# Side-chain changes in a nanobody against an Algibacter lectus beta helix protein

The starting design is a nanobody (VHH) that lies along the strands and loops of a right-handed beta helix domain-containing protein from Algibacter lectus. No affinity has been measured here: all structures and outcomes are computed.

Target, possibly a single domain: MGGVHIKGTKNLLVKDCLFDENGTAGQEGFAHNMYLRRVYGAEVRDSRFLNSTSANGINISYSEDIKIYNCEMSGNYFRGVRAANTDGYLVYDCIVQNNGNVGDFS

Starting nanobody: QVQLVESGGGLVQAGGSLRLSCVVSGSTFSSSQLGWYRQAPGKQRELVAAIFSNGAAVYVDSVKGRFTISKDNAKKTVYLQMNSLKPEDTADYFCNLMDPKDPDNEVWGQGTQVTVSS

Predicted structure:
């Protein structure tokens, strides 16, 4: 069970969604609840990202101006939110708990 | 080369139904994640629904109980059944395909317009 991967767009909105996955063996490192890549401007809000069994709640790479707020990222295998090569991302007013059942991948 | 072609949009009265289709060529469809997004002029591109390789689905709350995403692996087609349509559902609808193991696959369709009149 994989999450939603979104790439190569701008002015993205994700709101009022529930992502709750128990993962599928063999998708280690790629089964995030959400993955944003080359996204230029996004608002992720009022949503829950729960129980990724092989990756992060939200993974972000090569992106700009990502705002994540009023969200919950809980019980995910690695991090609640991970970002790399990304400028201007903010995470605020979120519940981030019980993530990282396996080693740190920051 | 992967291509996505949406169809099934149109003008419909409030309370009506439409079924959107997105035909995919050039990819391993069954292992991919598919999604439907919508964008009205001057608005953000909003996630509406997504279906995972195992058939599980996610919906934005405003469409739960009204919209159903589904797929047919043999036809390499993802569908969005839209029932009880409201004027606020008016938008261009885009499909998107992602293979989680191919990070360079950036495939968006060209969109199909849905207009819901009151």
């Amino acid at each position: 069970m994989g999450g939603v991967h979104i790439k190569g767009t701008k002015n993205l909105l994700v709101k009022d969604c529930l992502f709750d996955e128990n993962g599928t063996a063999g998708q280690e490192g790629f089964a995030h609840n959400m993955y944003l890549r080359r996204v230029y401007g996004a608002e992720v809000r009022d949503s829950r990202f729960l129980n990724s069994t092989s990756a992060n709640g939200i993974n972000i790479s090569y992106s700009e101006d990502i705002k994540i707020y009023n969200c919950e990222m809980s019980g995910n295998y690695f991090r609640g939110v991970r970002a790399a090569n990304t400028d201007g991302y903010l995470v605020y007013d979120c519940i981030v708990q019980n993530n990282g059942n396996v080693g740190d991948f920051s | 080369q992967v291509q996505l072609v949406e169809s099934g949009g149109g003008l419909v009265q409030a309370g009506g139904s439409l079924r959107l289709s997105c035909v995919v060529s050039g990819s391993t469809f069954s292992s991919s994640q598919l999604g439907w997004y919508r964008q009205a002029p001057g608005k953000q591109r909003e996630l509406v629904a997504a279906i995972f390789s195992n058939g599980a689905a996610v919906y934005v709350d405003s469409v739960k109980g009204r919209f159903t995403i589904s797929k047919d692996n043999a036809k390499k087609t993802v569908y969005l059944q839209m029932n009880s349509l409201k004027p606020e559902d008016t938008a261009d609808y885009f499909c998107n395909l992602m293979d989680p193991k191919d990070p360079d696959n950036e495939v968006w369709g060209q969109g199909t317009q849905v207009t819901v009149s009151s």

Numbering is sequential along each chain, not by an antibody scheme. Binder framework residues Arg45, Leu47 and Asp61 pair backbone to backbone with target Asn11, Leu13 and Asp16. CDR1 meets target His5, CDR2 covers Gly3, Val4, Cys17 and Phe19, and CDR3 reaches Lys7, Arg37 and Arg38. Each variant alters the current lead, initially this design, and is compared with it.

## Met98Arg/Asn105Asp

What do two new charges in CDR3 do? Predicted binding is sharply reduced. Met98 lay against target His5 and Lys7, while Asn105 only grazed Lys7. Arginine could repel that lysine, but the variant has no reliable pose in which to check.

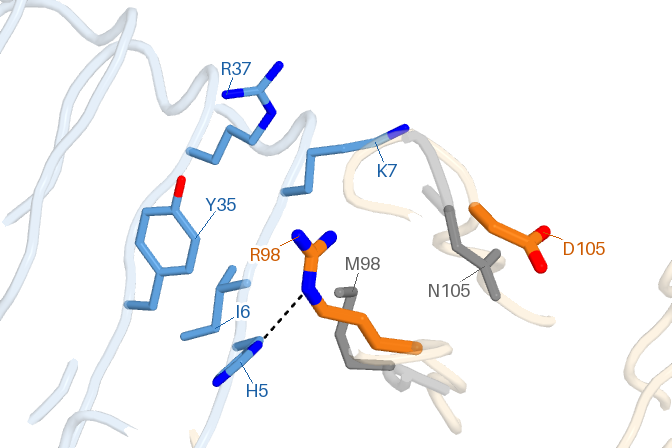
Met98Arg/Asn105Asp near target His5, Lys7 and Arg37, with old side chains gray, new ones orange and the target blue. Each close-up shows one of several predicted models, with close polar atoms joined by dashes; some don't hold up in repeat predictions, and the text doesn't count them.

## Val58Ala/Asn105Asp

What if the same aspartate accompanies a smaller CDR2 residue? The variant ranks far lower and cannot be placed with confidence. Alanine may cover target Cys17 and Phe19 less well than Val58 did, though Asn105Asp, shared with the previous variant, is equally suspect.

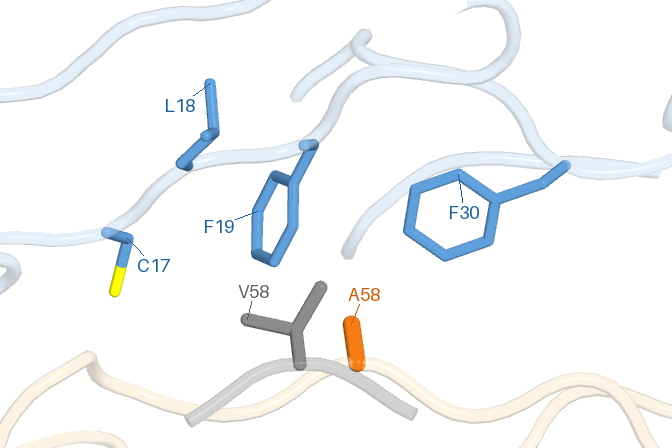
Val58Ala near target Cys17 and Phe19.

## Asn96Glu/Pro100Lys

How do opposite charges fare elsewhere in CDR3? Predicted binding is essentially unchanged. Glu96 gains a hydrogen bond to the target's Lys7 backbone, and Lys100 brushes Met1 and Glu28. Losing the bond from binder Arg45 to target Thr9 may offset this.

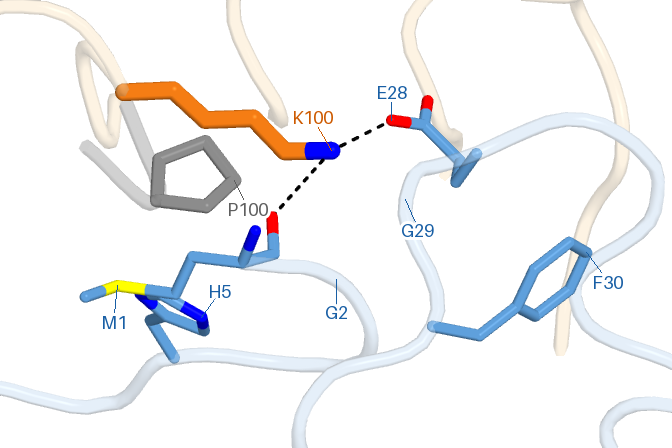
Pro100Lys near target Met1 and Glu28.

## Gln33Tyr/Phe52Tyr

What comes of a tyrosine in both CDR1 and CDR2? Predicted binding is greatly improved, and this becomes the current lead. Gln33 hydrogen-bonded to the target's His5 backbone, whereas Tyr33 rests against His5 and Phe30. Position 52 moves from target Gly3 and Val4 to Thr24. Rings with polar tips plausibly suit this partly polar surface, although the credit cannot be divided.

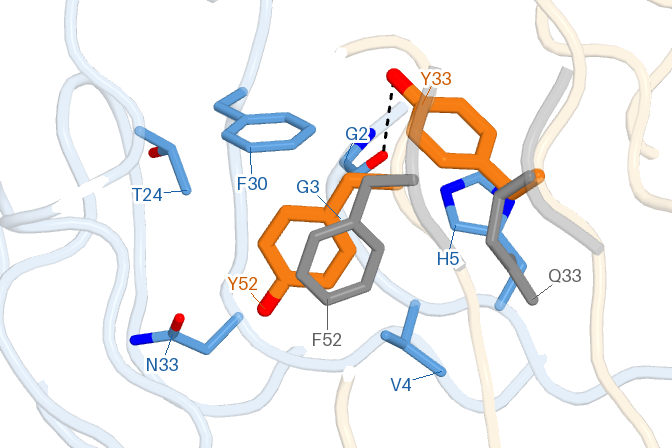
Gln33Tyr/Phe52Tyr near target Gly3, His5, Thr24 and Phe30.

## Tyr52Phe/Pro100Val

What happens with phenylalanine back at 52 and valine in CDR3? The variant is inferior by the score. Phe52 leaves target Thr24 for Gly3, while Val100 picks up Met1. The missing hydroxyl may matter, as may the loop rigidity that proline supplied.

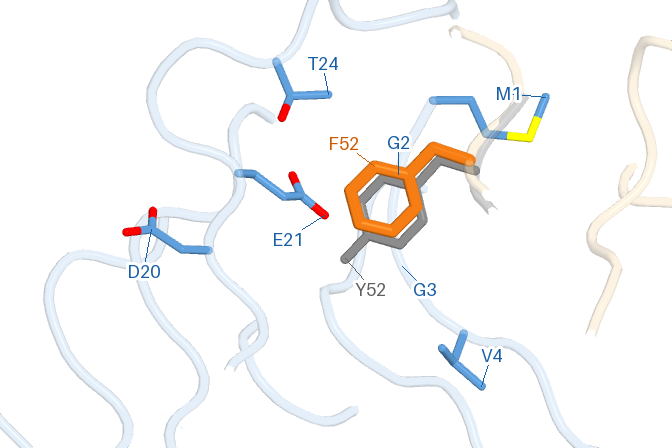
Tyr52Phe near target Gly3 and Thr24.

## Met98Ile/Pro103Asp

How does CDR3 take a branched residue and an acid? The variant ranks higher and becomes the current lead. Ile98 keeps target His5 and Lys7 but gives up Tyr35. Asp103 retains proline's backbone hydrogen bond to Lys7 and adds a salt bridge, while binder Glu106 regains one with Arg38. Charge pairing with this basic patch is a likely contributor.

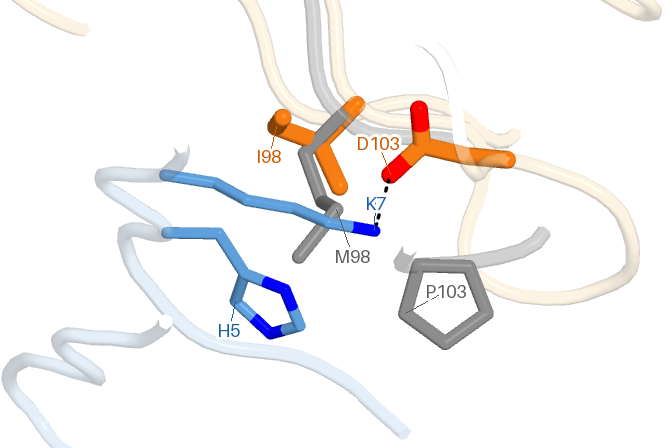
Met98Ile/Pro103Asp near target His5 and Lys7, with the old binder laid onto the new pose.

## Asn54Lys/Val58Ile

Does it matter if two CDR2 side chains grow? Predicted binding stays about level, so the current lead stands. Position 54 trades a hydrogen bond to target Gln27 for contact with Ala25. Ile58 sits on Phe19 as valine did, though binder Leu47 loses touch with that ring.

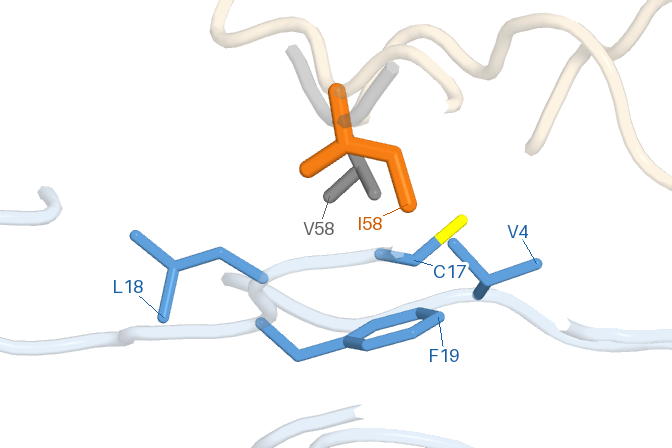
Val58Ile near target Cys17 and Phe19.

## Asn54Lys/Val58Leu

And with leucine at 58 beside the same lysine? This variant is far inferior by the score. Leu58 touches target Cys17 as well as Phe19, while Lys54 only skims Met1 and Ala25. Leucine versus isoleucine is the sole difference from the previous variant, so branching near the backbone may fit better here. The contacts alone do not explain so large a drop.

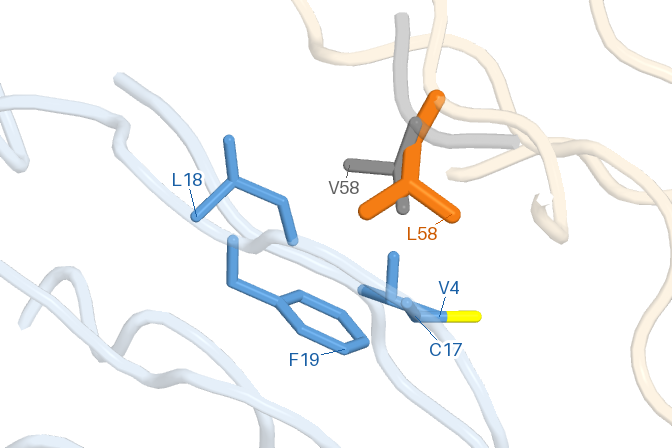
Val58Leu near target Cys17 and Phe19.

## Ile98Val/Asp104Met

What follows from trimming 98 and removing a CDR3 charge? The ranking hardly moves, and neither change is kept. Val98 covers target His5 and Lys7 as isoleucine did, and position 104 has no lasting target contact before or after.

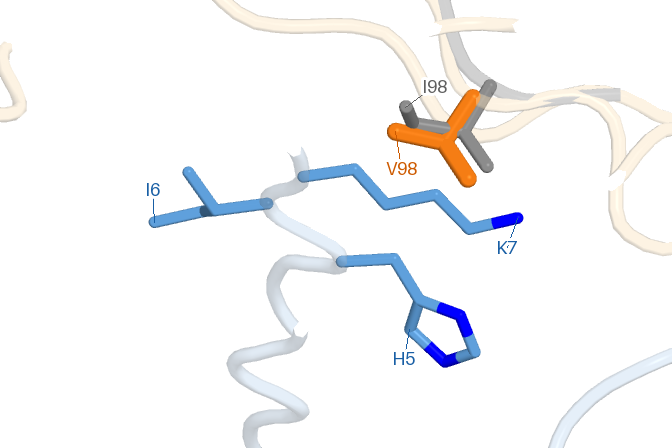
Ile98Val near target His5 and Lys7.

## Tyr52Lys/Pro100Ser

How do lysine in CDR2 and serine in CDR3 compare? Predicted binding is reduced. In the current lead's model, Tyr52 lies on target Gly3 and Val4, and Lys52 keeps only Gly3. A flexible chain probably covers this spot less well than a ring. Position 100 grazes Met1 either way.

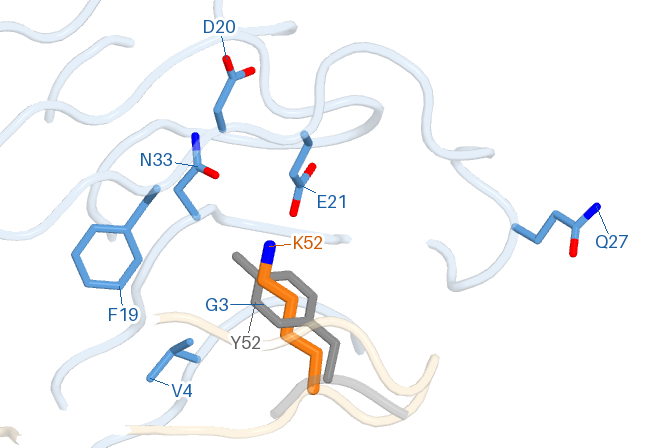
Tyr52Lys near target Gly3 and Val4.

## Tyr33Asn/Val58Ile

What about a small amide in CDR1, with isoleucine in CDR2? The variant ranks much lower, with no dependable pose. Ile58 was tolerated earlier, which points toward the loss of the Tyr33 ring from target His5.

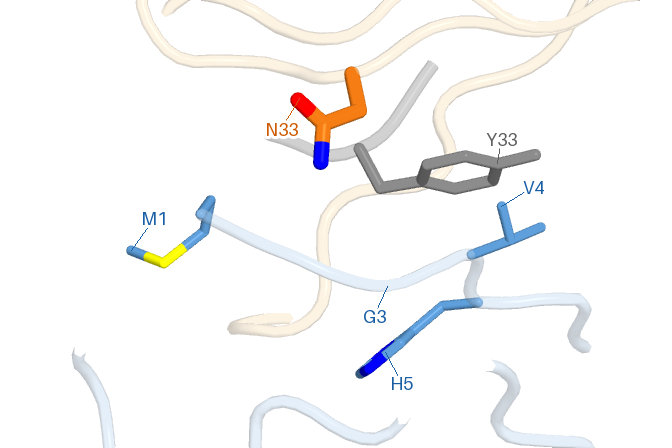
Tyr33Asn near target Gly3 and His5.

## Tyr33Trp/Tyr59Val

What does a larger ring at 33 do alongside a smaller CDR2 residue? Predicted binding is heavily reduced. Trp33 keeps target His5 and adds Gly2. Val59 loses tyrosine's light touch on Asp16, Cys17 and Leu18, and binder Val60 slips off Asp16. Either extra bulk at 33 or weaker support at 59 could be responsible.

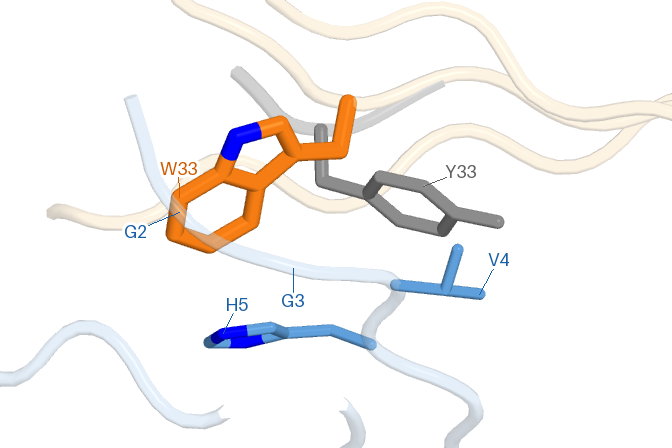
Tyr33Trp near target Gly2 and His5.

## Gly55Asn/Ile98Val

What if valine at 98 comes with asparagine in CDR2? The variant is superior by the score and becomes the current lead. Val98 keeps target His5 and Lys7, and Asn55 merely brushes Thr24. Binder Tyr52, however, gains a backbone hydrogen bond with Gly3 and contact with Phe19 and Asp20. Since Val98 appeared in a neutral variant earlier, Asn55 may be helping to position CDR2.

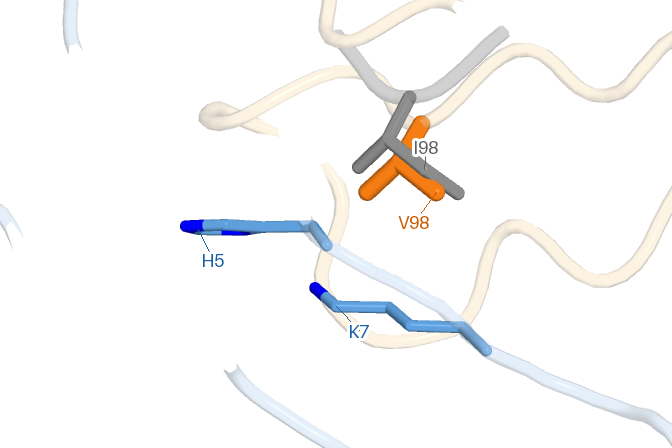
Ile98Val near target His5 and Lys7.

## Ser32Met/Tyr33His

How does CDR1 respond to methionine and histidine? The variant ranks lower. Met32 has no stable contact. His33 stays on target Met1 and hydrogen-bonds to the Gly3 backbone, but leaves His5. Binder Tyr52 also loses its new contacts, suggesting that the two loops settle together.

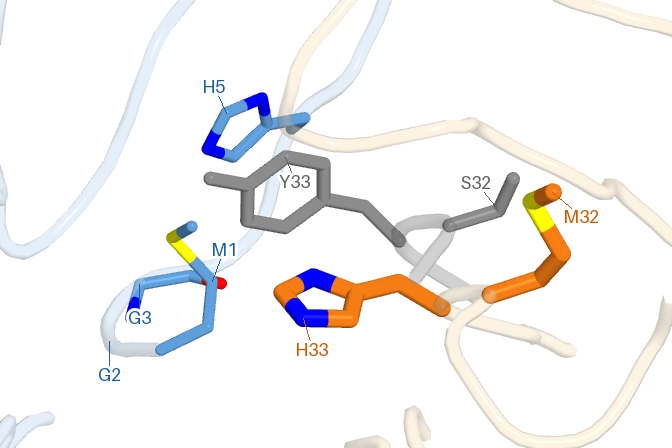
Ser32Met/Tyr33His near target Met1, Gly3 and His5.

## Ser32His/Ile51Leu

What about histidine in CDR1 and leucine in CDR2? Predicted binding is effectively unchanged, and the current lead stays. His32 loses serine's faint contact with target Met1, and Leu51 only skims Gly3. Both positions seem peripheral.

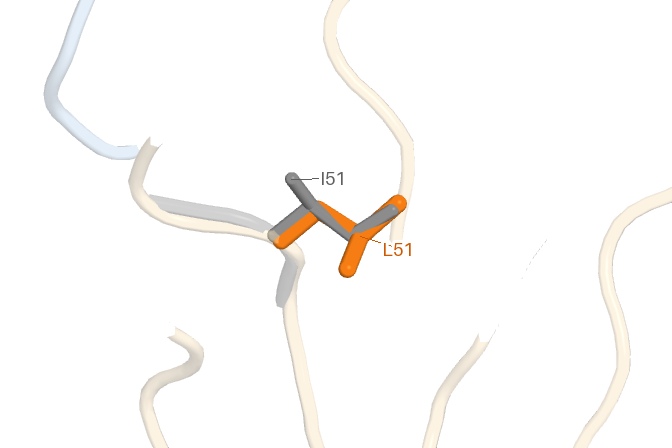
Ile51Leu, with no target residue close enough to be drawn.

## Val98Leu/Asp104Pro

How do leucine and proline fare in CDR3? The variant is markedly inferior by the score. In the current lead, Asp104 now forms salt bridges with target Arg37 and Arg38, which proline cannot. Leu98 shifts from Lys7 toward Val4, and binder Tyr33 loses Met1 and His5. Lost charge pairing and disturbed packing may both count.

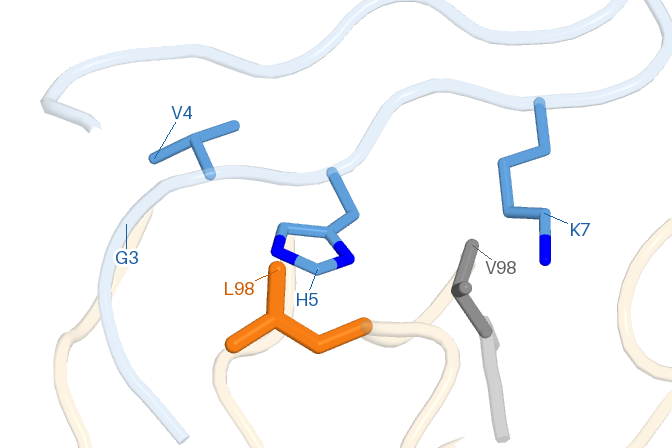
Val98Leu near target Val4, His5 and Lys7.

## Val98Phe/Glu106Gln

What do an aromatic ring and an amide do in CDR3? Predicted binding is strongly reduced. Gln106 lacks glutamate's salt bridge to target Arg38. Phe98 adds contact with Tyr35, but binder Tyr52 loses Phe19 and its backbone bond to Gly3, so the ring may be displacing its neighbors.

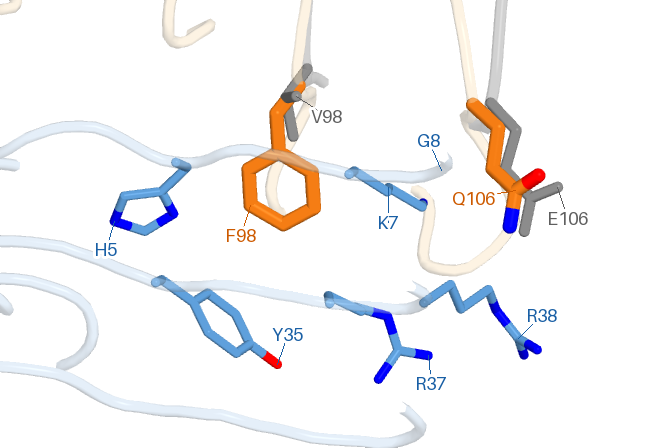
Val98Phe/Glu106Gln near target His5, Lys7, Tyr35 and Arg38.

## Tyr52Phe/Glu106Asp

What happens without the hydroxyl at 52 and with a shorter CDR3 acid? The variant ranks lower. Asp106 preserves the salt bridge to target Arg38. Tyr52 hydrogen-bonded to target Gly3 and Asn33 and lay along Phe19, Asp20, Glu21 and Thr24, whereas Phe52 touches only Gly3 and Gln27. This echoes the earlier Phe52 variant and suggests that the hydroxyl helps seat the ring.

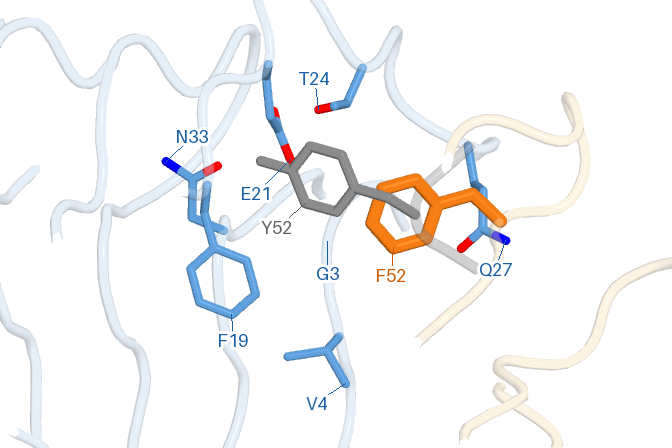
Tyr52Phe near target Gly3, Phe19, Thr24 and Asn33.

## The resulting design

The best design carries Gln33Tyr/Phe52Tyr/Gly55Asn/Met98Val/Pro103Asp. It ranks far above the start, and its interface is predicted with confidence.

Final nanobody: QVQLVESGGGLVQAGGSLRLSCVVSGSTFSSSYLGWYRQAPGKQRELVAAIYSNNAAVYVDSVKGRFTISKDNAKKTVYLQMNSLKPEDTADYFCNLVDPKDDDNEVWGQGTQVTVSS

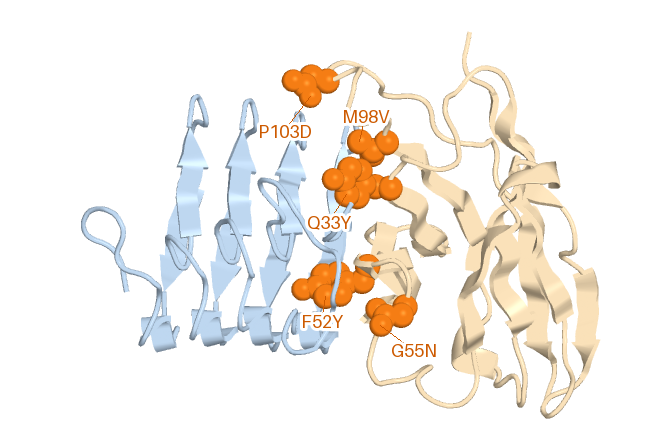
The whole final complex, target pale blue and binder pale orange, with side chains that differ from the start as orange spheres.

## What this target wants

The predictions favor tyrosine at binder position 33, over target Met1, Gly3 and His5, and at 52, spanning Gly3, Phe19, Thr24 and Asn33. Asparagine at 55 may support that arrangement. They favor compact, beta-branched side chains at 58, against target Phe19, and at 98, against His5 and Lys7. Acids at binder 103, 104 and 106 complement target Lys7, Arg37 and Arg38. The framework's backbone pairing with target Asn11, Leu13 and Asp16 persists from start to finish, though it was never tested directly.

The predictions argue against replacing either tyrosine, against alanine or leucine at 58, and against arginine, leucine or phenylalanine at 98. Asn105Asp, Tyr59Val and removing acids that pair with the target's arginines also warrant caution. Because changes came in pairs, most of these preferences remain inferences.